Minibinder design against the gliding motility lipoprotein GldH

The starting design is a 65-residue minibinder modelled against GldH, a gliding motility lipoprotein from a Flavobacteriaceae bacterium. All structures and binding outcomes described here come from computation, not measurement.

Target sequence: MKYVFFFLLLCTCFVRGQEIKVSSNWYEVMRVSDIYGAGNDYPLYVESKKKKSKISIKAFPKSKQKDIYEFFTVFVHLEPVNWHDSLELSIRRTSNGKGKSGVIYGGRNWQLIHRFSSDLFGTVGARKGIAVQYRIKGLSVLLPVDTYSTEIVFTVLNL

Starting design: SDPDVPPAVQAVHLVMAMSDDPDEIAENLEELKKMPPPKSPRDRERFERALREAEAELERRRRRQ

Predicted complex (target, then binder):
């Protein structure tokens, strides 16, 4: 039995006393028979659970800043460990999370995760439990049987 | 960021620029109305005008649907 495996290792970046926290790795196991099934209706893509990873933007606990208009931007990029160029990993924001007050915007549509950093979403104010979903495309008969893995790196900036 | 643009006005601009979903925009604009307004009367007026313009733009987007 041949398998194609995919999983994500998540990293965090530390910027200006802000902290981003991301939970959950994603593991996916696909059998070759699931790709080449007799019905010819194998999936064009595989999606994670709708709220697979949760992102939290925090200020340091000892900071008592009253600046309600703290602007955060979350960026995302791919750092492959064992990857194939035909694989396309996409992400979207699937929840608003929770904050004391403030807003969240962007990231609701599927976007490709590149090896270069790109905007995912922004917030005004710290916010917890912002859910994201992943999607993989490029699963085909031409993909060699292997275990594919990449890191997804989230970076938060206070701009 | 432009030092002449109050943060509250910038927040309105970002919501309108970065969101496509009319319902998310509406929720965000309501949340901005609940946040502390700019201290100076001039910046408060700019914020209120930005909110009115954003609501008008939201209405235009909904009519185009």
């Amino acid at each position: 039995m041949k398998y194609v495996f995919f999983f994500l290792l998540l990293c965090t970046c530390f910027v200006r006393g802000q902290e981003i926290k991301v939970s959950s790795n994603w593991y996916e196991v696909m059998r070759v028979s699931d790709i080449y099934g007799a019905g010819n209706d194998y999936p064009l893509y595989v999606e994670s659970k709708k709220k697979k990873s949760k992102i939290s933007i925090k200020a340091f606990p000892k900071s008592k800043q009253k600046d309600i208009y703290e602007f955060f931007t979350v960026f995302v990029h791919l750092e492959p460990v064992n990857w194939h160029d035909s694989l396309e990993l996409s992400i979207r924001r699937t929840s608003n999370g929770k904050g004391k007050s403030g807003v969240i915007y962007g990231g609701r549509n599927w976007q490709l995760i590149h090896r270069f950093s790109s905007d995912l979403f922004g917030t005004v104010g710290a916010r917890k439990g912002i859910a994201v979903q992943y999607r993989i495309k490029g699963l085909s008969v031409l993909l060699p049987v292997d275990t594919y893995s990449t890191e997804i790196v989230f970076t938060v900036l206070n701009l | 960021s432009d030092p002449d643009v109050p943060p509250a006005v910038q927040a309105v601009h970002l919501v309108m620029a970065m969101s496509d979903d009319p319902d998310e925009i509406a929720e965000n604009l309501e949340e901005l109305k609940k946040m502390p307004p700019p201290k100076s009367p001039r910046d408060r007026e700019r914020f209120e005008r930005a909110l009115r313009e954003a609501e008008a733009e939201l209405e235009r987007r909904r009519r185009r649907q």

The binder sits on the target through two helices and the loop after each. On helix 1, Pro7, Ala8, Gln10 and Ala11 cover the target's Tyr69 and Phe71, Leu14 lies against target Phe71 and Tyr105, and Val15 meets target Val103. In the first loop, Met18 rests on target Tyr105 and makes a backbone hydrogen bond with target Gly106, while Asp20 hydrogen-bonds to target Asn109.

On helix 2, Glu24 forms salt bridges with the target's Arg93 and Arg108. Asn28 and Leu32 pack against target Val103, and Asn28 also hydrogen-bonds to the backbone of target Ile104. In the loop beyond, Met35 and Pro36 meet the target's Ile68 and Tyr69, with Met35 also reaching target Gly102.

Each trial makes one or more substitutions in the incumbent, the best design so far, and is compared with it.

1. Glu31Val, in helix 2, lowers predicted affinity. The glutamate only grazes the target's Gly102 and Val103, whereas valine packs against both. Binder Val15 and Glu24 gain contact with target Tyr105, and the hydrogen bond to the backbone of target Gly106 now comes from Glu24 instead of Met18. That rearrangement, or valine's weak preference for helices, may outweigh the added packing.

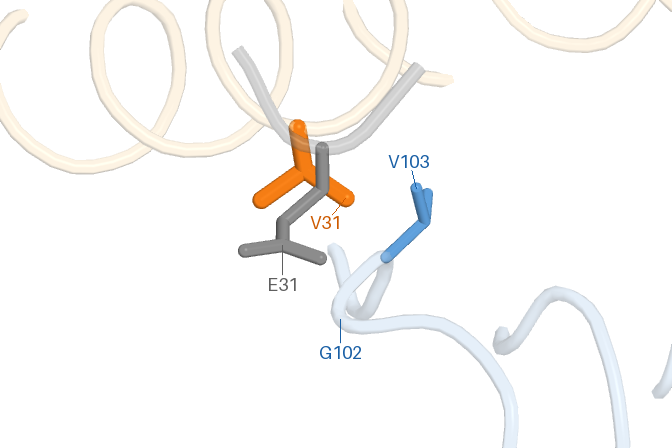
Glu31Val beside target Gly102 and Val103, with the old side chain in gray, the new one in orange and target residues in blue. Only one of the repeated predictions is pictured each time, with dashes for its possible hydrogen bonds; only those that persist from model to model count as bonds in the text.

2. With Met18Ser in the first loop, predicted affinity is much lower. Serine still touches the target's Tyr105, but the backbone hydrogen bond with target Gly106 disappears, as does the bond from binder Asp20 to target Asn109. A long side chain lying on the tyrosine probably helps hold this loop in position.

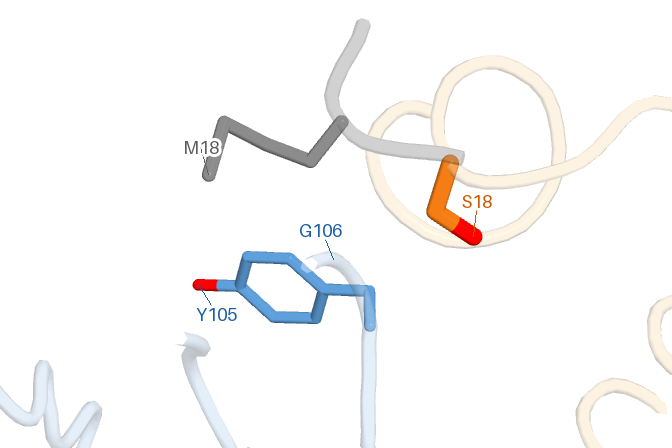
Met18Ser with target Tyr105 and Gly106.

3. Ser19Asn leaves predicted affinity essentially unchanged. Where the loop serine hardly reaches the target, asparagine packs on target Tyr105 and hydrogen-bonds to the backbone of target Gly106. Binder Met18 and Glu24 also add packing, on target Gly106 and Arg108 respectively. The extra contacts bring no clear benefit, perhaps because the new hydrogen bond merely replaces one with water. The incumbent keeps Ser19.

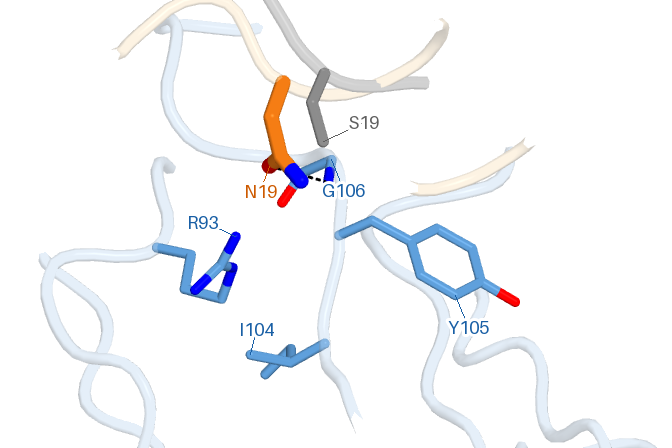
Ser19Asn with target Arg93, Ile104, Tyr105 and Gly106.

4. Predicted affinity is far lower for Leu14Ile, in helix 1. Both isomers contact the target's Phe71 and Tyr105, but with isoleucine, binder Pro7 leaves target Phe71 and the first loop loses its hydrogen bonds to target Gly106 and Asn109. Isoleucine branches closer to the backbone, which may shift how the helix sits and disturb contacts on either side.

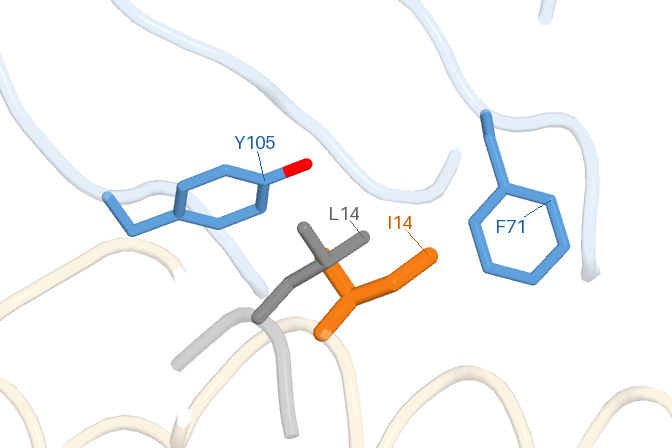
Leu14Ile with target Phe71 and Tyr105.

5. Met35Lys gives much lower predicted affinity. In the incumbent, this loop methionine nestles against the target's Ile68, Tyr69 and Gly102. The variant cannot be placed reliably on the target, so its contacts are unknown. Lysine is similarly long and flexible, which suggests that its charge is what this largely nonpolar patch tolerates poorly.

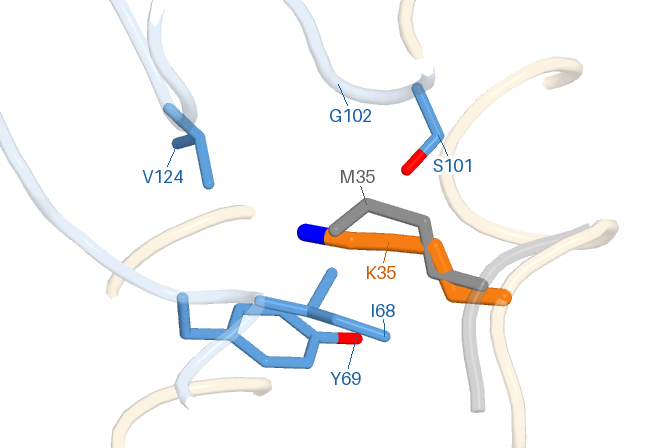
Met35Lys, laid onto the earlier design's pose, near target Ile68, Tyr69 and Gly102.

6. The pair Asp21Ala/Met35Gln also has far lower predicted affinity. Asp21, in the first loop, only brushes the target's Arg108, while Met35 is well engaged with target Ile68, Tyr69 and Gly102. No dependable bound arrangement emerges. A polar amide at position 35 is a plausible cause, in line with trial 5, but the two substitutions are not tested separately.

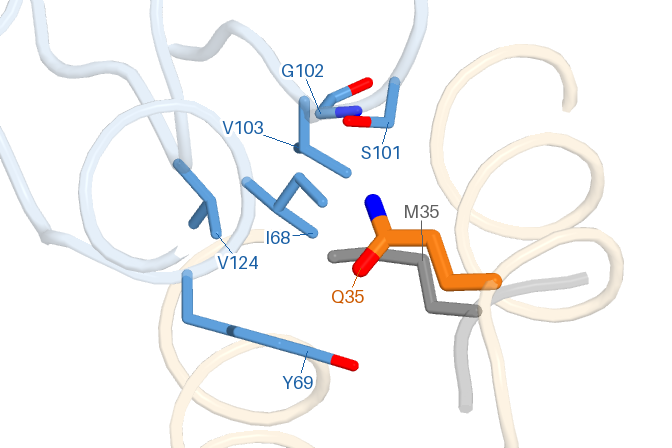
Met35Gln near target Ile68, Tyr69, Gly102 and Val103.

7. For Ala11Ile/Met35Lys, predicted affinity is much lower. Ala11 of helix 1 normally sits against the target's Tyr69 and Phe71, and the variant's placement is too uncertain to describe. Isoleucine could crowd those rings, but Met35Lys alone already causes a large drop, so this trial says little about position 11.

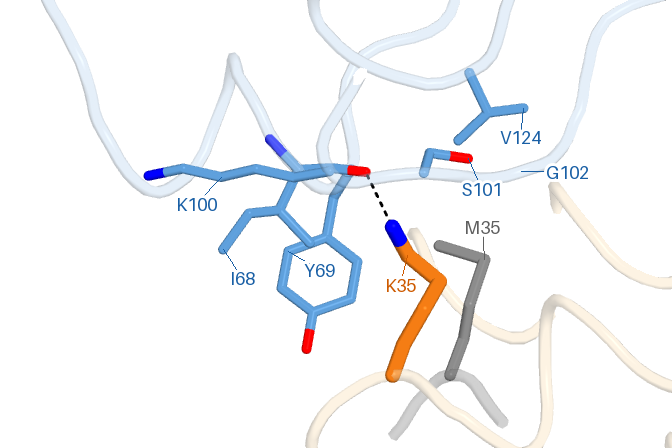
Met35Lys, from the double substitution, near target Ile68, Tyr69 and Gly102.

8. Gln10Arg raises predicted affinity. Arginine preserves this helix 1 position's packing on the target's Phe71 and adds a hydrogen bond to the backbone of target Leu159, the last residue of the chain. Its shape seems well suited to both jobs, with a hydrocarbon stem to lie on the ring and a polar tip to reach beyond it. This variant becomes the incumbent.

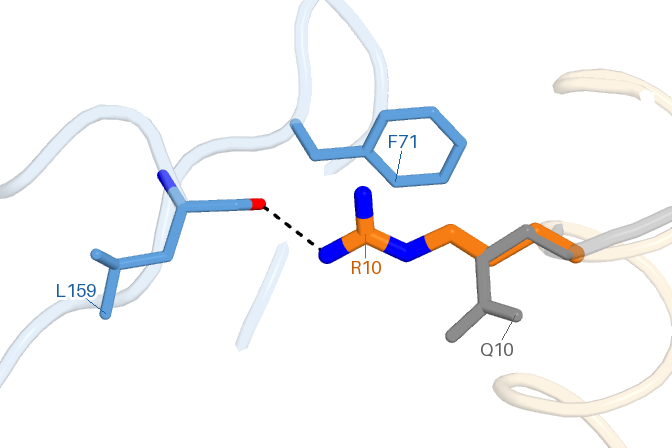
Gln10Arg with target Phe71 and Leu159.

9. Ala11Gly makes predicted affinity much lower. The substitution removes the methyl group that rests on the target's Tyr69 and Phe71, and the model no longer settles on a trustworthy complex. Glycine probably costs twice here, leaving a gap against the rings and making helix 1 less stable.

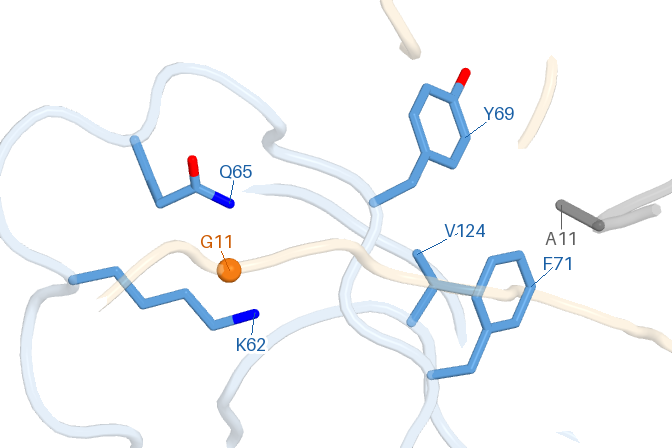
Ala11Gly, laid onto the earlier design's pose, near target Tyr69 and Phe71.

10. Predicted affinity is higher with Met18Glu/Glu24Asp. Glu18 retains methionine's packing on the target's Tyr105 and the backbone hydrogen bond with target Gly106. On helix 2, the shorter Asp24 keeps the salt bridge to target Arg108 but not the one to target Arg93. The contacts do not explain the gain, although extra negative charge near these arginines may help. Neither substitution can be credited alone, and both pass into the incumbent.

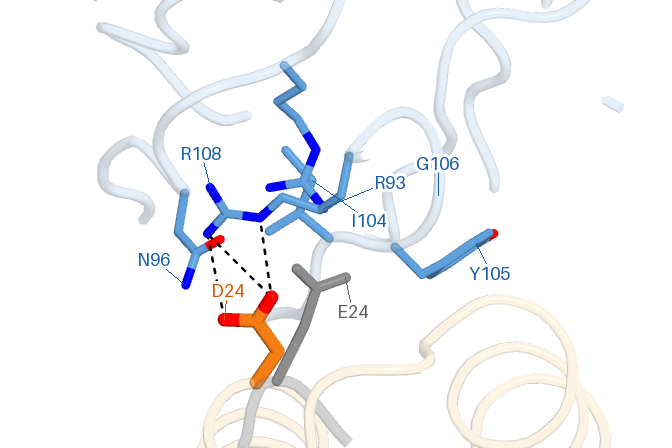
Glu24Asp with target Arg93, Asn96, Tyr105 and Arg108.

11. Ala8Lys/Asp20Arg has far lower predicted affinity. In the incumbent, Ala8 of helix 1 packs on the target's Tyr69, and loop residue Asp20 only just touches target Asn109. The variant has no reliable placement. Lysine may be too bulky beside the tyrosine, and arginine brings positive charge toward target Arg93 and Arg108, so either could be responsible.

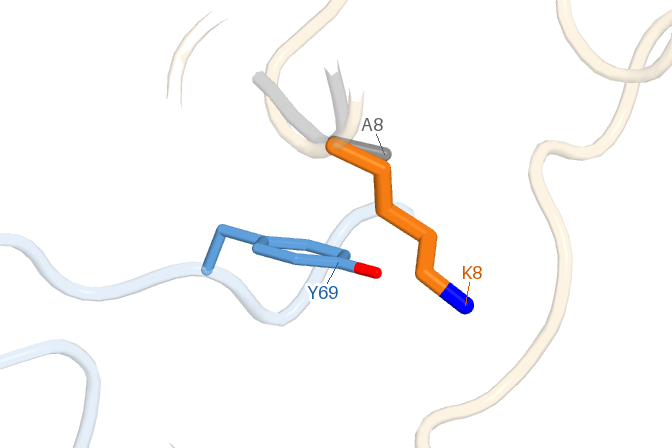
Ala8Lys, laid onto the earlier design's pose, beside target Tyr69.

12. With Asp21Pro, predicted affinity is higher. The aspartate has no consistent partner on the target, whereas proline packs against target Arg108. Binder Glu18 trades its backbone hydrogen bond with target Gly106 for packing, and Asp20 now hydrogen-bonds to that glycine's backbone. Farther away, binder Met35 picks up contact with target Ile68, and Glu27 loses a hydrogen bond to target Asn96. Proline may also stiffen the loop in a useful shape. The variant takes over as incumbent.

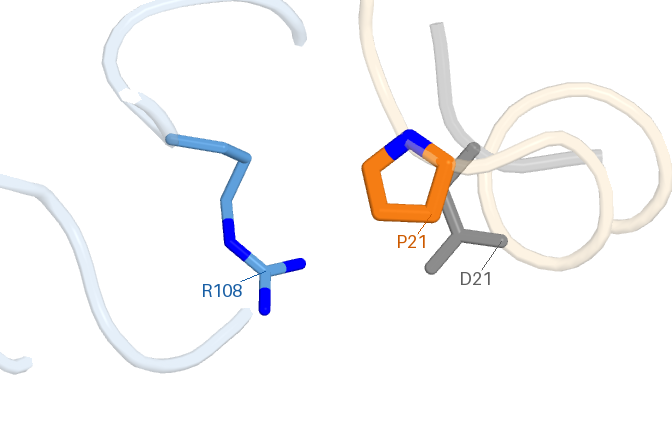
Asp21Pro beside target Arg108.

13. Arg10Leu leads to much lower predicted affinity. Arginine packs on the target's Phe71 and bonds to the backbone of target Leu159, while the leucine variant yields no credible complex. Leucine's side chain cannot make that hydrogen bond, but the original glutamine also lacks it. A short, branched, wholly nonpolar side chain may therefore be a poor fit in itself.

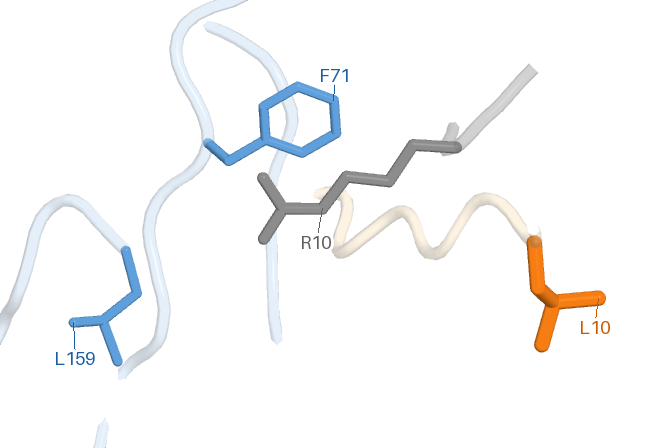
Arg10Leu, laid onto the earlier design's pose, near target Phe71 and Leu159.

14. Predicted affinity is far lower after Leu14Tyr. Leucine lies against both Phe71 and Tyr105 of the target, and with tyrosine in its place the binder's position becomes uncertain. The larger, rigid ring probably does not fit. Taken with trial 4, this suggests that the site is selective for shape as well as nonpolar character.

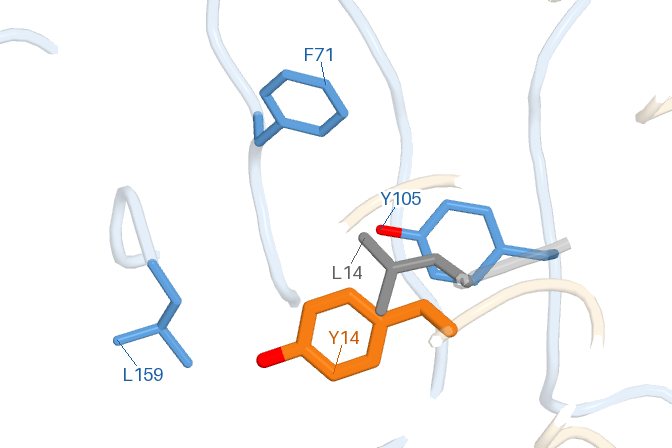
Leu14Tyr with target Phe71, Tyr105 and Leu159.

15. Glu18Leu results in much lower predicted affinity. The loop glutamate packs on the target's Tyr105 and Gly106, and no convincing arrangement is found for leucine. Loss of charge is unlikely to be the whole reason, since neutral methionine supports a well-defined interface earlier. Methionine and glutamate both offer a long, slender side chain, which serine and leucine lack.

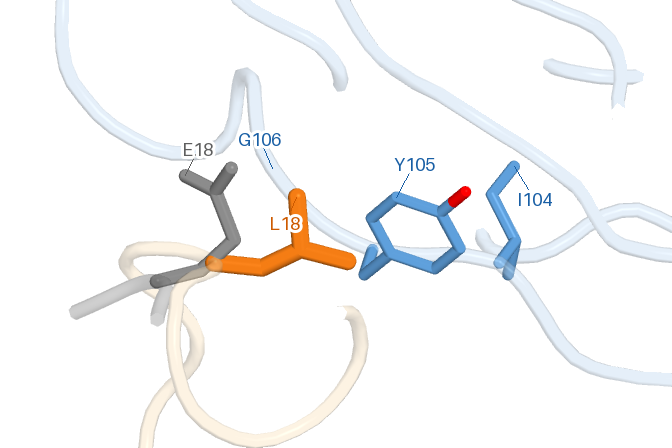
Glu18Leu, laid onto the earlier design's pose, near target Ile104, Tyr105 and Gly106.

16. Asp20Glu lowers predicted affinity. In the incumbent, Asp20 forms a salt bridge with the target's Arg93 and a hydrogen bond to the backbone of target Gly106. Glutamate keeps the hydrogen bond and packs on target Tyr105, but the salt bridge is gone. Binder Glu18 also loses its packing on target Tyr105 and Gly106, and Met35 leaves target Ile68. The extra methylene apparently misplaces the charge and displaces a neighbor.

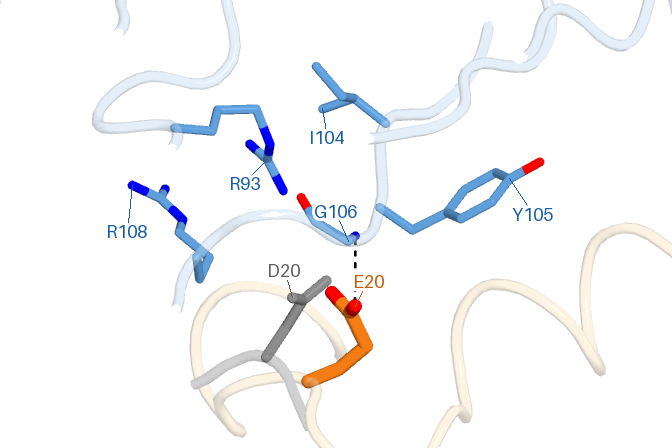
Asp20Glu with target Arg93, Tyr105, Gly106 and Arg108.

17. For Arg10Met/Met35Phe, predicted affinity is far lower. Met10 stays on the target's Phe71 but has no hydrogen bond to target Leu159. Phe35 keeps target Tyr69 and Gly102 while exchanging target Ile68 for Val124. Binder Pro36 gains packing on target Tyr69, but Pro7, Ala8 and Ala11 all lose theirs. The bulkier phenylalanine may disturb that tyrosine's fit with helix 1, though its effect cannot be separated from the loss of arginine.

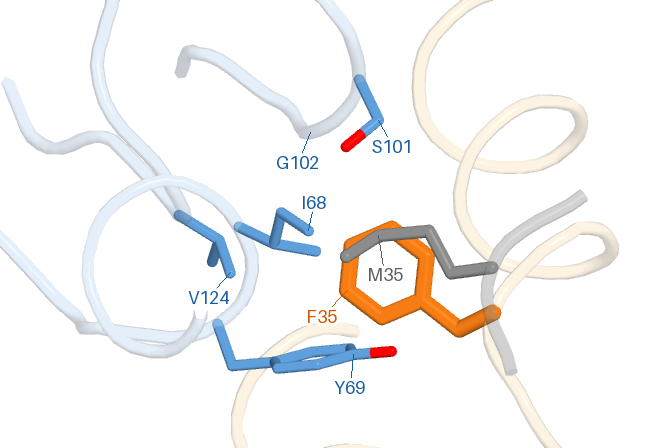
Met35Phe with target Ile68, Tyr69, Gly102 and Val124.

18. Ala8Ser gives much lower predicted affinity. Alanine packs on the target's Tyr69, whereas serine makes no lasting contact. Binder Pro7 and Ala11 also come away from that tyrosine, and Met35 from target Ile68. Serine is more polar and less favorable in a helix, so one added hydroxyl may be enough to loosen this whole cluster.

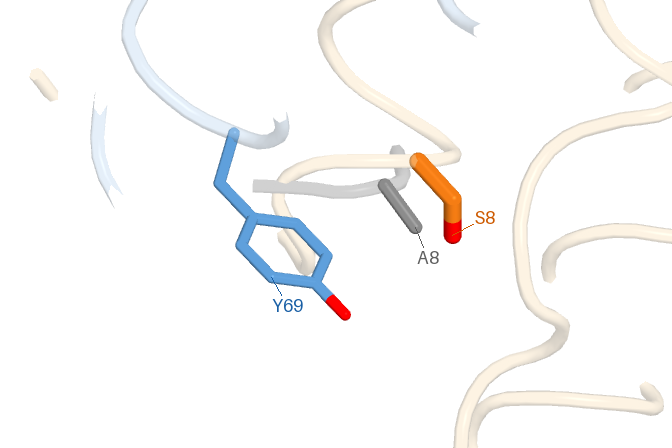
Ala8Ser beside target Tyr69.

19. Predicted affinity is lower with Glu31Asp/Pro36Glu. Asp31 remains at the fringe of the interface, grazing the target's Asn96, Gly102 and Val103. Glu36 hydrogen-bonds to target Tyr69, as the proline's backbone does, but lacks its packing on target Ile68. Binder Val15, Ser19 and Asp20 gain contacts with target Tyr105, Asn109 and Gly106 respectively, while Pro7, Ala8 and Ala11 lose target Tyr69. Those losses probably outweigh the gains, though neither substitution is isolated.

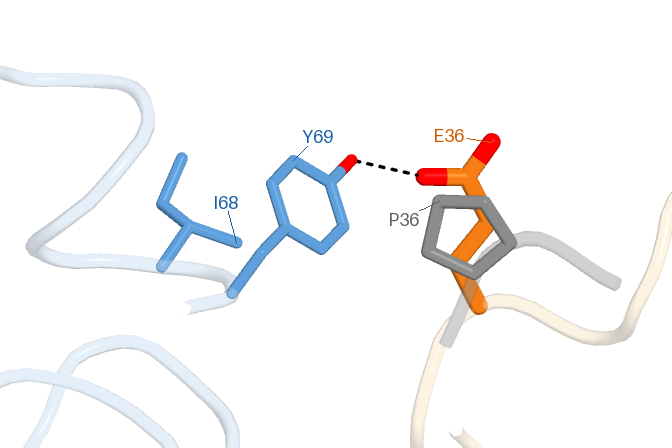
Pro36Glu with target Ile68 and Tyr69.

The best design overall is the incumbent from trial 12, which carries Gln10Arg/Met18Glu/Asp21Pro/Glu24Asp. Its predicted affinity is much higher than the starting design's, and its interface is modelled with confidence.

Final design: SDPDVPPAVRAVHLVMAESDPPDDIAENLEELKKMPPPKSPRDRERFERALREAEAELERRRRRQ

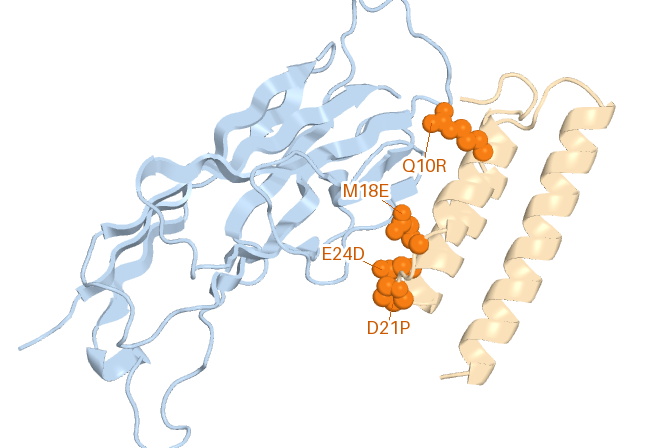
The whole final complex, with the target in pale blue, the binder in pale orange and the side chains that differ from the start as orange spheres.

The predictions favor a close, nonpolar fit around the target's Ile68, Tyr69, Phe71 and Tyr105. On the binder, that means alanine at positions 8 and 11, leucine at 14 and methionine at 35, supported by Pro7 and Pro36. Position 10 does best with arginine, which covers target Phe71 and reaches the backbone of target Leu159. Binder Val15, Asn28 and Leu32 pack on target Val103 in both the starting and final designs, but no alternatives are tested there.

Near the target's Arg93, Gly106 and Arg108, the predictions favor an acidic binder surface with well-matched side-chain lengths. Position 18 suits a long, slender residue, with Glu18 and Asp24 favored as a pair. Aspartate at 20 reaches target Arg93, and proline at 21 rests on target Arg108.

The changes to avoid, by these predictions, are serine at binder position 8, leucine at 10, glycine at 11, isoleucine or tyrosine at 14, serine or leucine at 18, glutamate at 20, valine at 31 and lysine at 35. Added contacts alone do not ensure higher predicted affinity, and every variant seen to pull helix 1 off the target's Tyr69 fares worse.